Designing a nanobody against a stress-response A/B barrel domain-containing protein

The target is a stress-response A/B barrel domain-containing protein: MIRHILLIKFKDSSPASEINKLKGLFESMPEKVEGVQSVEWGINDSPEGKNKDYTHSVLMTFKDEVGRQNYLPHVEHDALKEVFRPLLEDIVVFDYTF

The starting nanobody, numbered sequentially along its chain, is: DVQLVESGGGLVQAGGSLRLSCAASGFTISDYWMYWGRQAPGKGREWVSGITPKSGTTAYASSVKGRFTISRDNAKNTLYLQMNNLKPEDTALYYCARLDSPDIFGDTYWGQGTQVTVSS

Structure prediction before any mutation:
Amino acid sequence: MIRHILLIKFKDSSPASEINKLKGLFESMPEKVEGVQSVEWGINDSPEGKNKDYTHSVLMTFKDEVGRQNYLPHVEHDALKEVFRPLLEDIVVFDYTF
Amino acid sequence: DVQLVESGGGLVQAGGSLRLSCAASGFTISDYWMYWGRQAPGKGREWVSGITPKSGTTAYASSVKGRFTISRDNAKNTLYLQMNNLKPEDTALYYCARLDSPDIFGDTYWGQGTQVTVSS
């Protein structure tokens, strides 16, 4: 399996309604894109204060490399990027195979 | 500067074979995620096969697995798709593509495409 992890810093100006729309798009991917096994949306609640202003996370799991390669150029991913890019201040992306 | 030029398409009988080529210029293909995609009339673009940077790990859509083979020749900077046991449902415009980056800032650069038509 492949873990695809996003840590997200949104622009201060990002509307909450658009962030919620983005959440819905991410959560719909297992149903829309073959090989996306699961998606988890999270909001930082760590008391340590070490999140460096990254407030949201996405934890996506691909079944295998086929799933990841299908997702990256997929039209549903393109549609997600159109909503995501204007909201985004910064992002950390971390992938690993397990 | 970046160019992807597909060739090798044509008309073929069901059960036949074709080999598609994608000549790349302006970049080194082994440094990027490279794909074949296709678009049948009236349908959206579908991912067919891909190959990873460096290691060259290959992947295939379930509809073509066992029939199609992606490969690259780094010396010629060329991507290939060997298509065997072709079926009428494989009829489509086939595109070569480069993914700039796997993150959300990466865009896919698509070629012009080469037509494959499989007659029954």
């Amino acid at each position: 399996m492949i873990r695809h992890i996003l840590l997200i810093k949104f622009k201060d100006s990002s509307p909450a309604s658009e962030i919620n729309k983005l959440k819905g798009l991410f959560e719909s991917m297992p149903e829309k894109v073959e090989g996306v096994q699961s998606v988890e949306w999270g909001i930082n609640d760590s008391p340590e204060g070490k999140n460096k202003d990254y407030t949201h996370s996405v934890l996506m799991t691909f079944k295998d490399e086929v799933g990841r390669q299908n997702y990256l150029p997929h039209v549903e991913h393109d549609a997600l990027k159109e909503v995501f890019r204007p909201l985004l201040e910064d992002i950390v992306v971390f992938d690993y195979t397990f | 500067d970046v160019q992807l030029v597909e060739s090798g398409g044509g008309l073929v009988q069901a059960g036949g074979s074709l080999r598609l080529s994608c000549a790349a210029s302006g970049f080194t293909i082994s440094d990027y995620w490279m794909y074949w995609g296709r678009q049948a009339p009236g349908k959206g673009r579908e991912w067919v096969s891909g190959i990873t940077p460096k290691s060259g790990t290959t992947a295939y859509a379930s509809s073509v697995k066992g029939r199609f083979t992606i490969s690259r020749d780094n010396a010629k900077n060329t991507l290939y798709l060997q298509m065997n046991n072709l079926k009428p449902e494989d009829t489509a415009l086939y595109y070569c593509a480069r993914l700039d980056s796997p993150d959300i800032f990466g865009d896919t650069y698509w070629g012009q495409g080469t037509q494959v038509t499989v007659s029954s």

All structures and binding effects described here are computed, and none has been measured.

What does T57I in the binder do to affinity for the target? It is predicted to leave it about unchanged. Threonine at this CDR2 position only grazes target Q69, and isoleucine does the same, so the extra hydrophobic surface finds little to rest on. The starting design remains the running best.

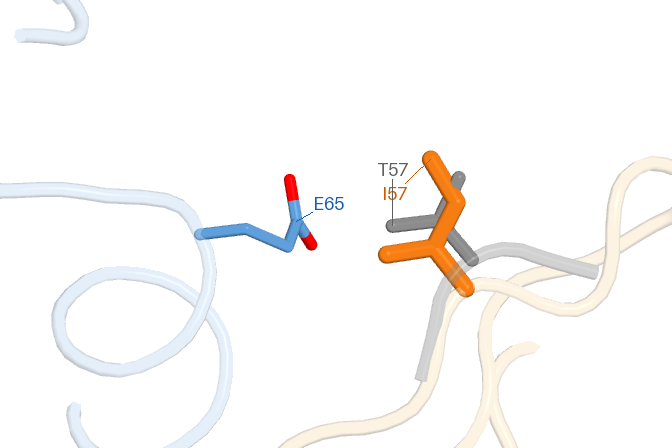
Binder substitution T57I is shown near target E65, with the old side chain gray, the new one orange and the target blue. Throughout, dashed lines are the polar contacts of just the one model drawn; the description keeps to bonds found in a majority of the models.

Suppose G50E/T52Y/G106S is introduced into the binder: what happens to binding? It is predicted to weaken, and the variant is set aside. Binder G50 and T52 in CDR2 sit at the edge of contact with target Q69, while the backbone of G106 in CDR3 hydrogen-bonds to target K81 and R85. Replacing glycines can crowd an interface or restrict a loop, but the variant has no reliably modelled placement, so the cause stays open.

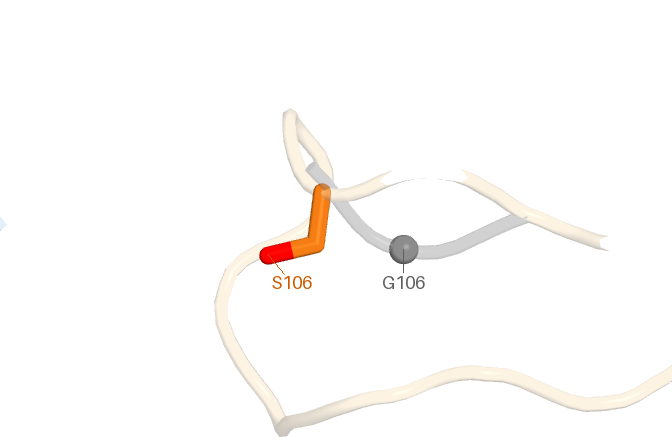
Binder substitution G106S is shown, with no target residue near enough to be drawn.

Is Y35M/A59L/D107W affinity-enhancing, affinity-reducing or affinity-neutral? The prediction is affinity-reducing, so the starting design stays. In that design, binder Y35 lies against target Q69 and P73, binder A59 meets target V66, and binder D107 forms a salt bridge with target R85. Tryptophan cannot supply that charge pair, but with the variant's position on the target uncertain, no single substitution can be blamed.

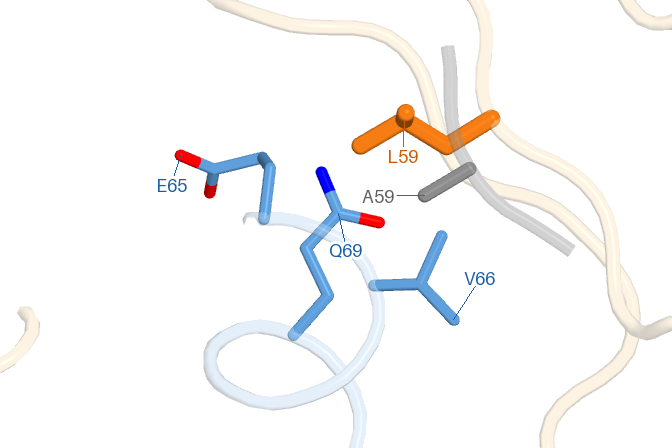
Binder substitution A59L is shown with target E65, V66 and Q69.

In short, what is the expected effect of I104Y on binding? It is expected to have almost none, and the running best is unchanged. Binder I104 in CDR3 rests against target K81, F84 and L88. Tyrosine gives up L88 but reaches target L6, F26, H77, L80 and I91, hydrogen-bonds to target Y71 and keeps the backbone bond to target R85. Touching more of the target does not necessarily improve a design.

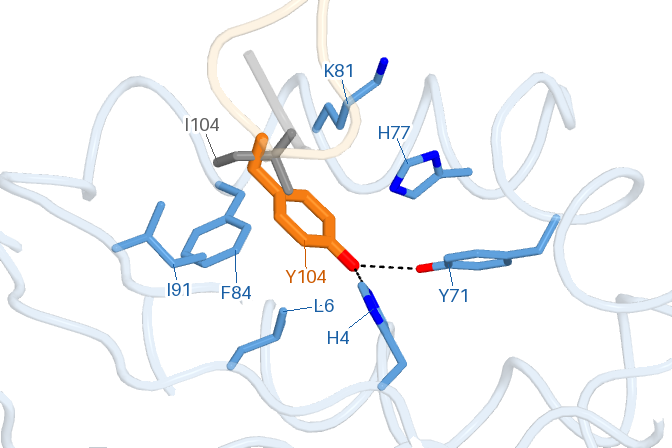
Binder substitution I104Y is shown among target H4, L6, Y71, H77, K81, F84 and I91.

Is W33Y/S101L/I104Y good or bad for binding? Good, by prediction, and this variant becomes the running best. In CDR1, the smaller ring of Y33 keeps target Q69 and lets go of E65. In CDR3, L101 has no stable partner, like the serine before it, while Y104 reaches the target's strand residues L6 and I91. Elsewhere, binder A59 gains target E65, binder Y35 loses target Q69, and binder G106 loses its backbone bond to target K81. Since I104Y alone changes little, the gain probably involves the other substitutions or the combination.

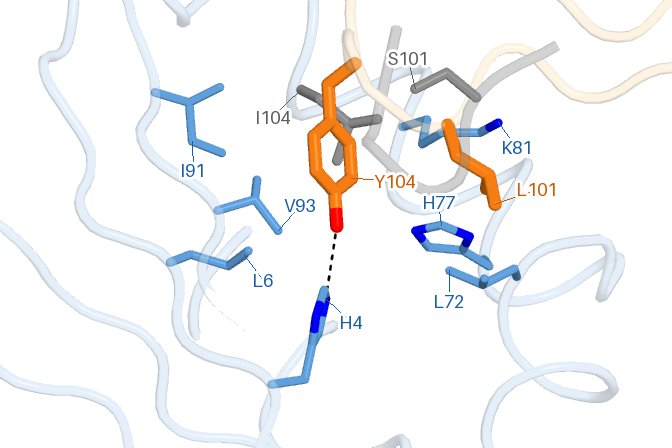
Binder substitutions I104Y and S101L are shown with target L6, L72, H77, K81, I91 and V93.

What does Y33D/T52I/A59G do to affinity? It lowers the predicted affinity and is not kept. Binder D33 hydrogen-bonds to target Q69, and binder I52 meets target E65 and V66. However, binder G59 only brushes V66, where alanine sits against target E65, V66 and Q69. The binder's framework W47 also trades its packing against target Q69 and P73 for a hydrogen bond to Q69, and binder Y104 loses its backbone bond to target R85. The new polar contacts may not repay the lost packing.

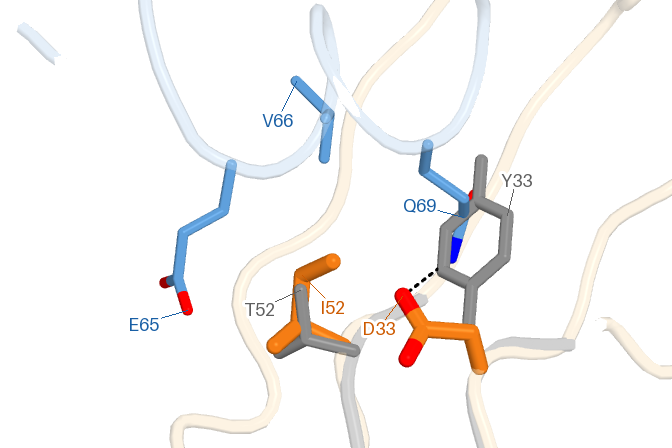
Binder substitutions Y33D and T52I are shown with target E65, V66 and Q69, with the old binder superimposed on the new pose.

Suppose the binder receives T52L: what happens to its binding? It is predicted to improve, making this the running best. Binder T52 only skims target E65 and Q69, whereas the longer, nonpolar leucine settles against Q69. Over in CDR3, D103 gains a backbone hydrogen bond to target R85. A plausible reading is that leucine covers the carbon portion of the glutamine side chain, since even polar residues offer surface for hydrophobic packing.

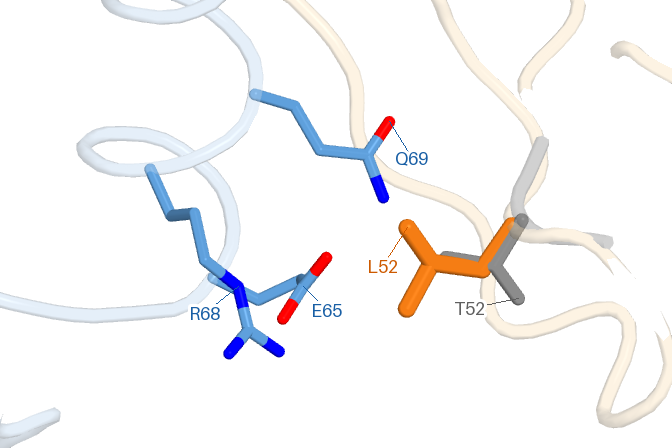
Binder substitution T52L is shown with target E65, R68 and Q69.

Would you class L52F/D103T/Y104R as affinity-enhancing, affinity-reducing or affinity-neutral? It is computed to be strongly affinity-reducing, and the running best stands. Before the change, binder L52 touches target Q69, binder D103 touches target H77, and binder Y104 lies among target L6, F26, K81, F84 and I91. Arginine would bring a positive charge into a largely hydrophobic site beside target K81 and R85. That may be costly, but the variant yields no dependable structure of the complex, and the other substitutions could contribute.

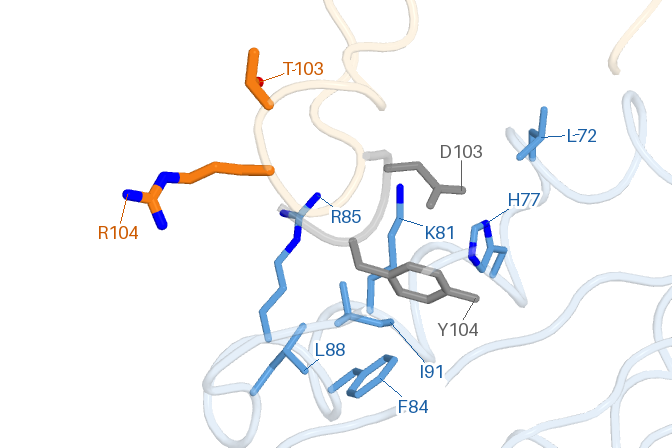
Binder substitutions Y104R and D103T are shown with target H77, K81, F84, R85, L88 and I91, with the variant superimposed on the earlier design's pose.

What effect on binding should we expect from T57I/L99I/P102S? It is expected to enhance binding greatly, and all three substitutions enter the running best. Binder I99 keeps leucine's contact with target L72 and adds P73. Binder I57 touches target E65 and makes a backbone bond to Q69, as threonine does by this stage, while neither proline nor serine at binder position 102 has a lasting contact.

Nearby, binder F105 gains packing against target K81 and F84 and a backbone bond to R85, while binder D103 loses its bond to R85 and binder Y104 loses target F26 and K81. This suggests that CDR3 settles differently, though no one substitution can take the credit.

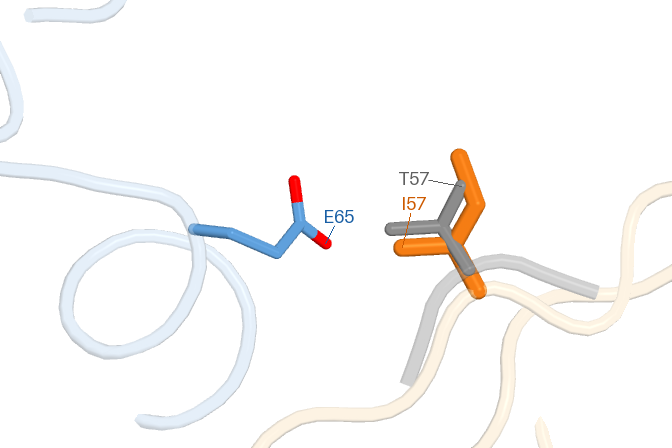
Binder substitution T57I is shown beside target E65.

Is L101N good or bad for binding? It is predicted to be very bad, so leucine stays. In the running best, binder L101 now lies against target L72, and the polar asparagine holds no contact there. Because this substitution comes alone, it is good evidence that the hydrophobic pairing of the leucines matters.

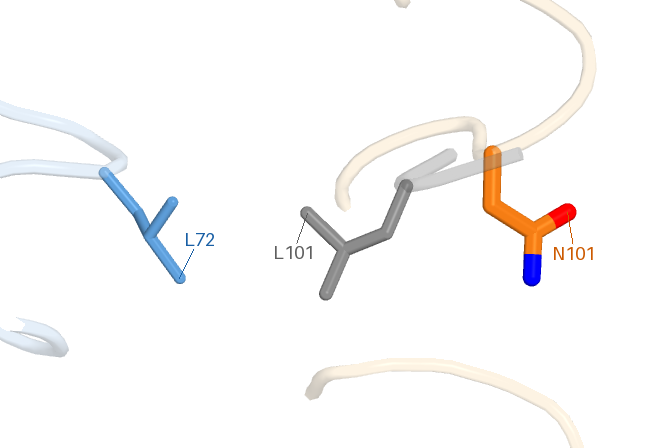
Binder substitution L101N is shown beside target L72.

What does I57Y do to affinity for the target? It sharply lowers the modelled affinity, and isoleucine is retained. Both side chains touch target E65, but with tyrosine the backbone hydrogen bond to target Q69 disappears. The bulky ring may keep this part of CDR2 from sitting where that bond can form.

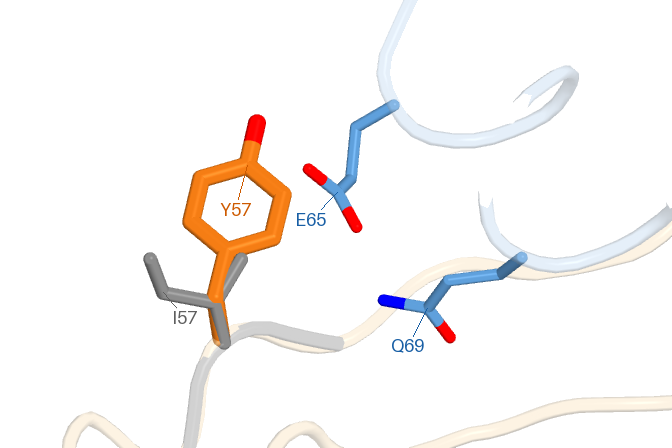
Binder substitution I57Y is shown with target E65 and Q69.

Suppose Y33W/Y35M/T58L is introduced: how does binding respond? It is predicted to weaken greatly, and the variant is dropped. Binder W33 keeps target Q69 and L72 and adds R68, but lacks the hydrogen bond that Y33 now makes to the Q69 backbone. Binder M35 still meets target P73, and binder L58 loses threonine's faint contacts. The damage seems to spread, as binder W47, L52 and I57 lose their packing against target P73, Q69 and E65, respectively.

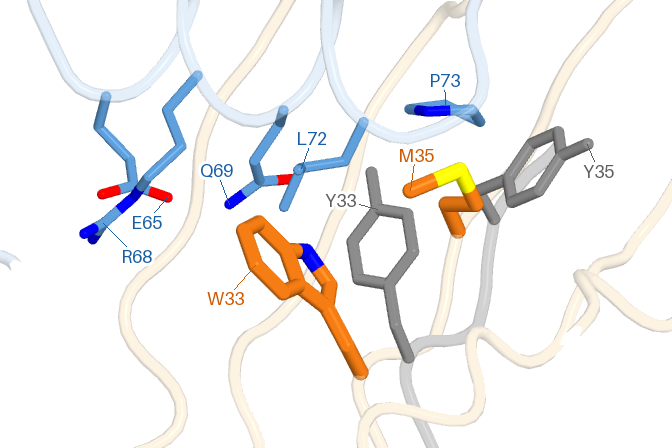
Binder substitutions Y33W and Y35M are shown with target E65, R68, Q69, L72 and P73.

Does L52T count as affinity-enhancing, affinity-reducing or affinity-neutral? It is affinity-reducing in the prediction, so L52 is kept. Returning to threonine turns the packing against target Q69 into a glancing touch on E65 and Q69. This mirrors the earlier gain from T52L and shows that the preference survives the changes in CDR3.

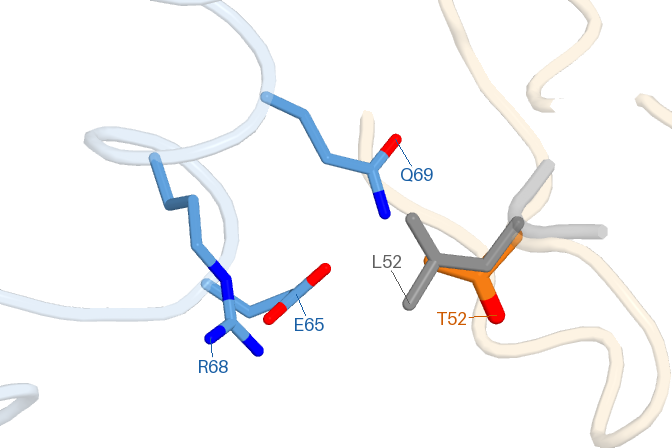
Binder substitution L52T is shown with target E65, R68 and Q69.

Briefly, what is the expected effect of L52T/I57T/L101S? It is expected to diminish binding greatly, leaving the running best in place. Binder T52 does rest against target E65 and Q69 here, but binder T57 loses E65 and binder S101 loses target L72. Binder Y33 also gives up its bond to the target Q69 backbone, and binder A59 its contact with E65. The result agrees with the single substitutions at 52 and 101, while the share due to I57T is unknown.

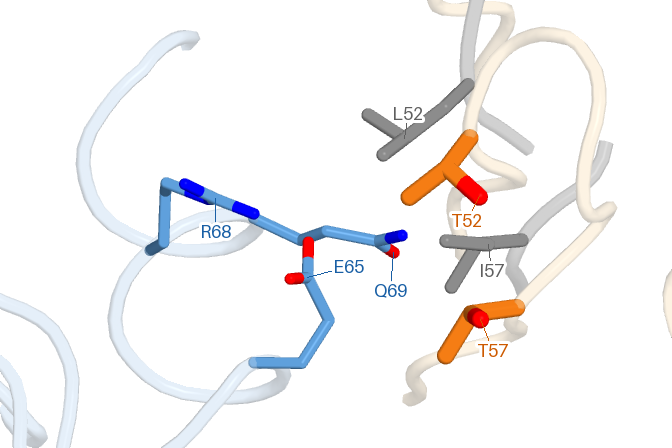
Binder substitutions L52T and I57T are shown with target E65, R68 and Q69.

Is Y33I good or bad for binding? Very bad, as computed, and it is not carried forward. Binder Y33 lies against target Q69 and L72 and hydrogen-bonds to both the side chain and backbone of Q69. Isoleucine scarcely reaches L72, while binder W47 loses target P73 and binder I57 loses target E65 and Q69. The ring and the hydroxyl are removed together, so this variant cannot tell us which matters more.

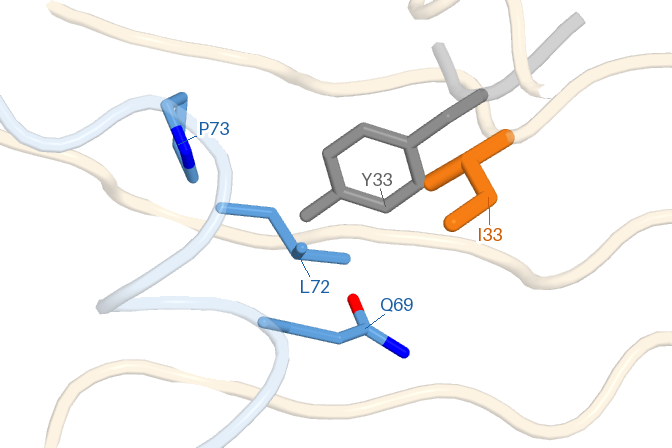
Binder substitution Y33I is shown with target Q69, L72 and P73.

What does Y33F/D107Y/T108S do to affinity? It raises the predicted affinity and becomes the running best. Binder F33 gives up tyrosine's hydrogen bonds but covers target Q69, L72 and P73, which suggests that the ring is what isoleucine lacks. Binder D107 by now only grazes target R85, whereas Y107 lies against target D78 and K81 and hydrogen-bonds to E82. Binder S108 just brushes target P73, and binder G50 and G106 gain backbone bonds to target Q69 and K81, respectively. The new tyrosine is a plausible contributor, but its effect is not isolated.

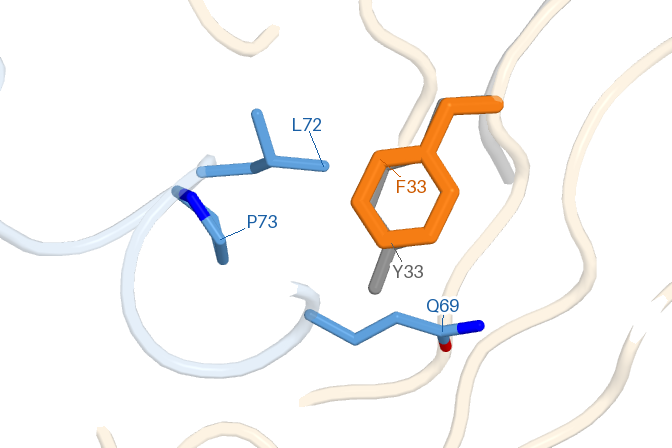
Binder substitution Y33F is shown with target Q69, L72 and P73.

Suppose Y104V goes into the binder: what happens to binding? Little change is predicted, and the running best keeps tyrosine. Binder Y104 touches target L6, F84, I91 and V93, while valine reaches only I91. The contacts do not explain why this costs so little, though it echoes the earlier tie between isoleucine and tyrosine.

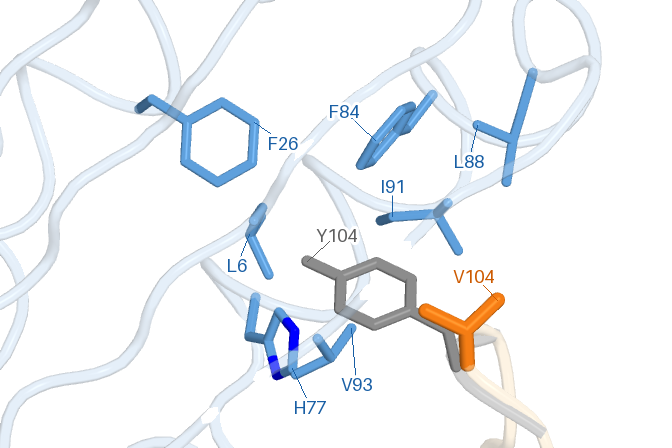
Binder substitution Y104V is shown among target L6, F26, H77, F84, L88, I91 and V93.

Which describes Y35M: affinity-enhancing, affinity-reducing or affinity-neutral? It is predicted to be strongly affinity-reducing, so Y35 stays. Methionine still touches target P73, and the differences appear in CDR3. There Y104 loses target V93, and F105 loses target K81 and F84 while gaining D90. The rigid tyrosine ring may help support that loop. This substitution could also account for part of the decline in both earlier variants that contain it.

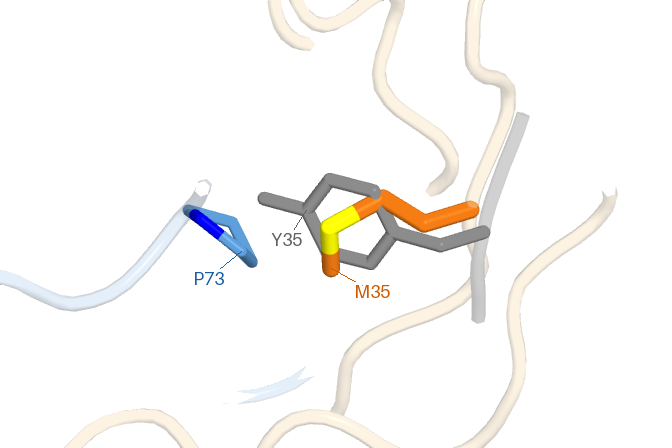
Binder substitution Y35M is shown beside target P73.

What is the expected effect of Y104F on binding? Essentially none is expected, and the running best is unchanged. Phenylalanine meets the same target residues as tyrosine, namely L6, F84, I91 and V93, so the hydroxyl appears dispensable in this hydrophobic site.

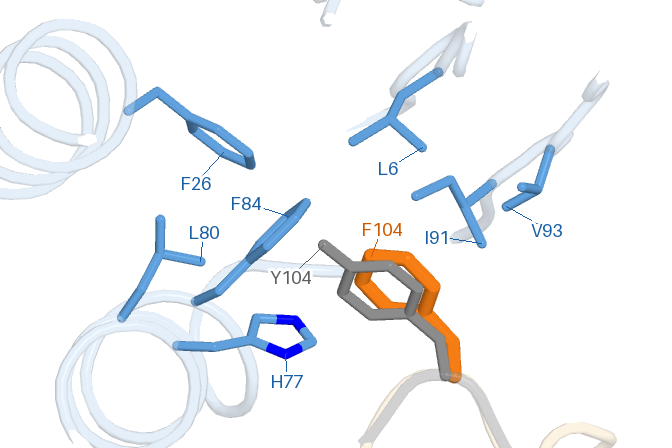
Binder substitution Y104F is shown among target L6, F26, H77, L80, F84, I91 and V93.

The best design overall carries W33F/T52L/T57I/L99I/S101L/P102S/I104Y/D107Y/T108S. Its interface is modelled with confidence, and it is predicted to bind far better than the starting nanobody. Its sequence is: DVQLVESGGGLVQAGGSLRLSCAASGFTISDYFMYWGRQAPGKGREWVSGILPKSGITAYASSVKGRFTISRDNAKNTLYLQMNNLKPEDTALYYCARIDLSDYFGYSYWGQGTQVTVSS

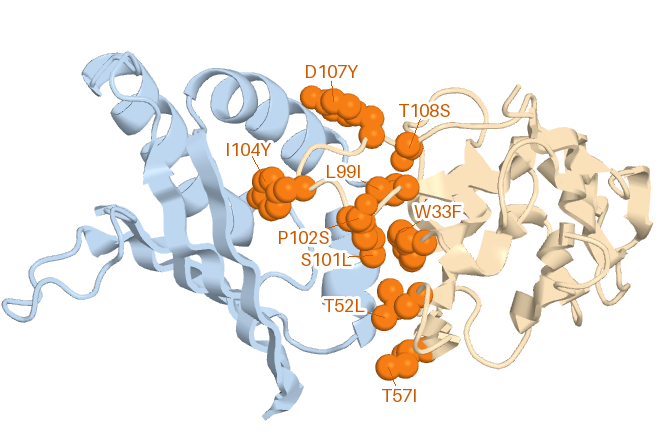
The whole final complex is shown with the target pale blue, the binder pale orange and the side chains that differ from the start as orange spheres.

Against this target, the predictions favor close, largely hydrophobic cover of the stretch from target E65 to P73, especially Q69, L72 and P73. On the binder, that means phenylalanine or tyrosine at 33, tyrosine at 35, and leucines at 52 and 101. Binder W47, I57, A59 and I99 complete this surface, and binder G50 and I57 make backbone hydrogen bonds to target Q69.

The favored design also lays CDR3 along the target from D78 to L88, using the rings of binder F105 and Y107 and the backbone of G106, although none of these is tested alone. Binder position 104 faces hydrophobic target residues and is tolerant, with isoleucine, valine and phenylalanine each about matching tyrosine where compared.

The predictions disfavor isoleucine at binder position 33, methionine at 35, threonine at 52, tyrosine at 57 and a small polar residue at 101. Less certainly, because they appear only alongside other substitutions, they also disfavor aspartate at 33, arginine at 104, and replacing the small residues at 50, 59 and 106.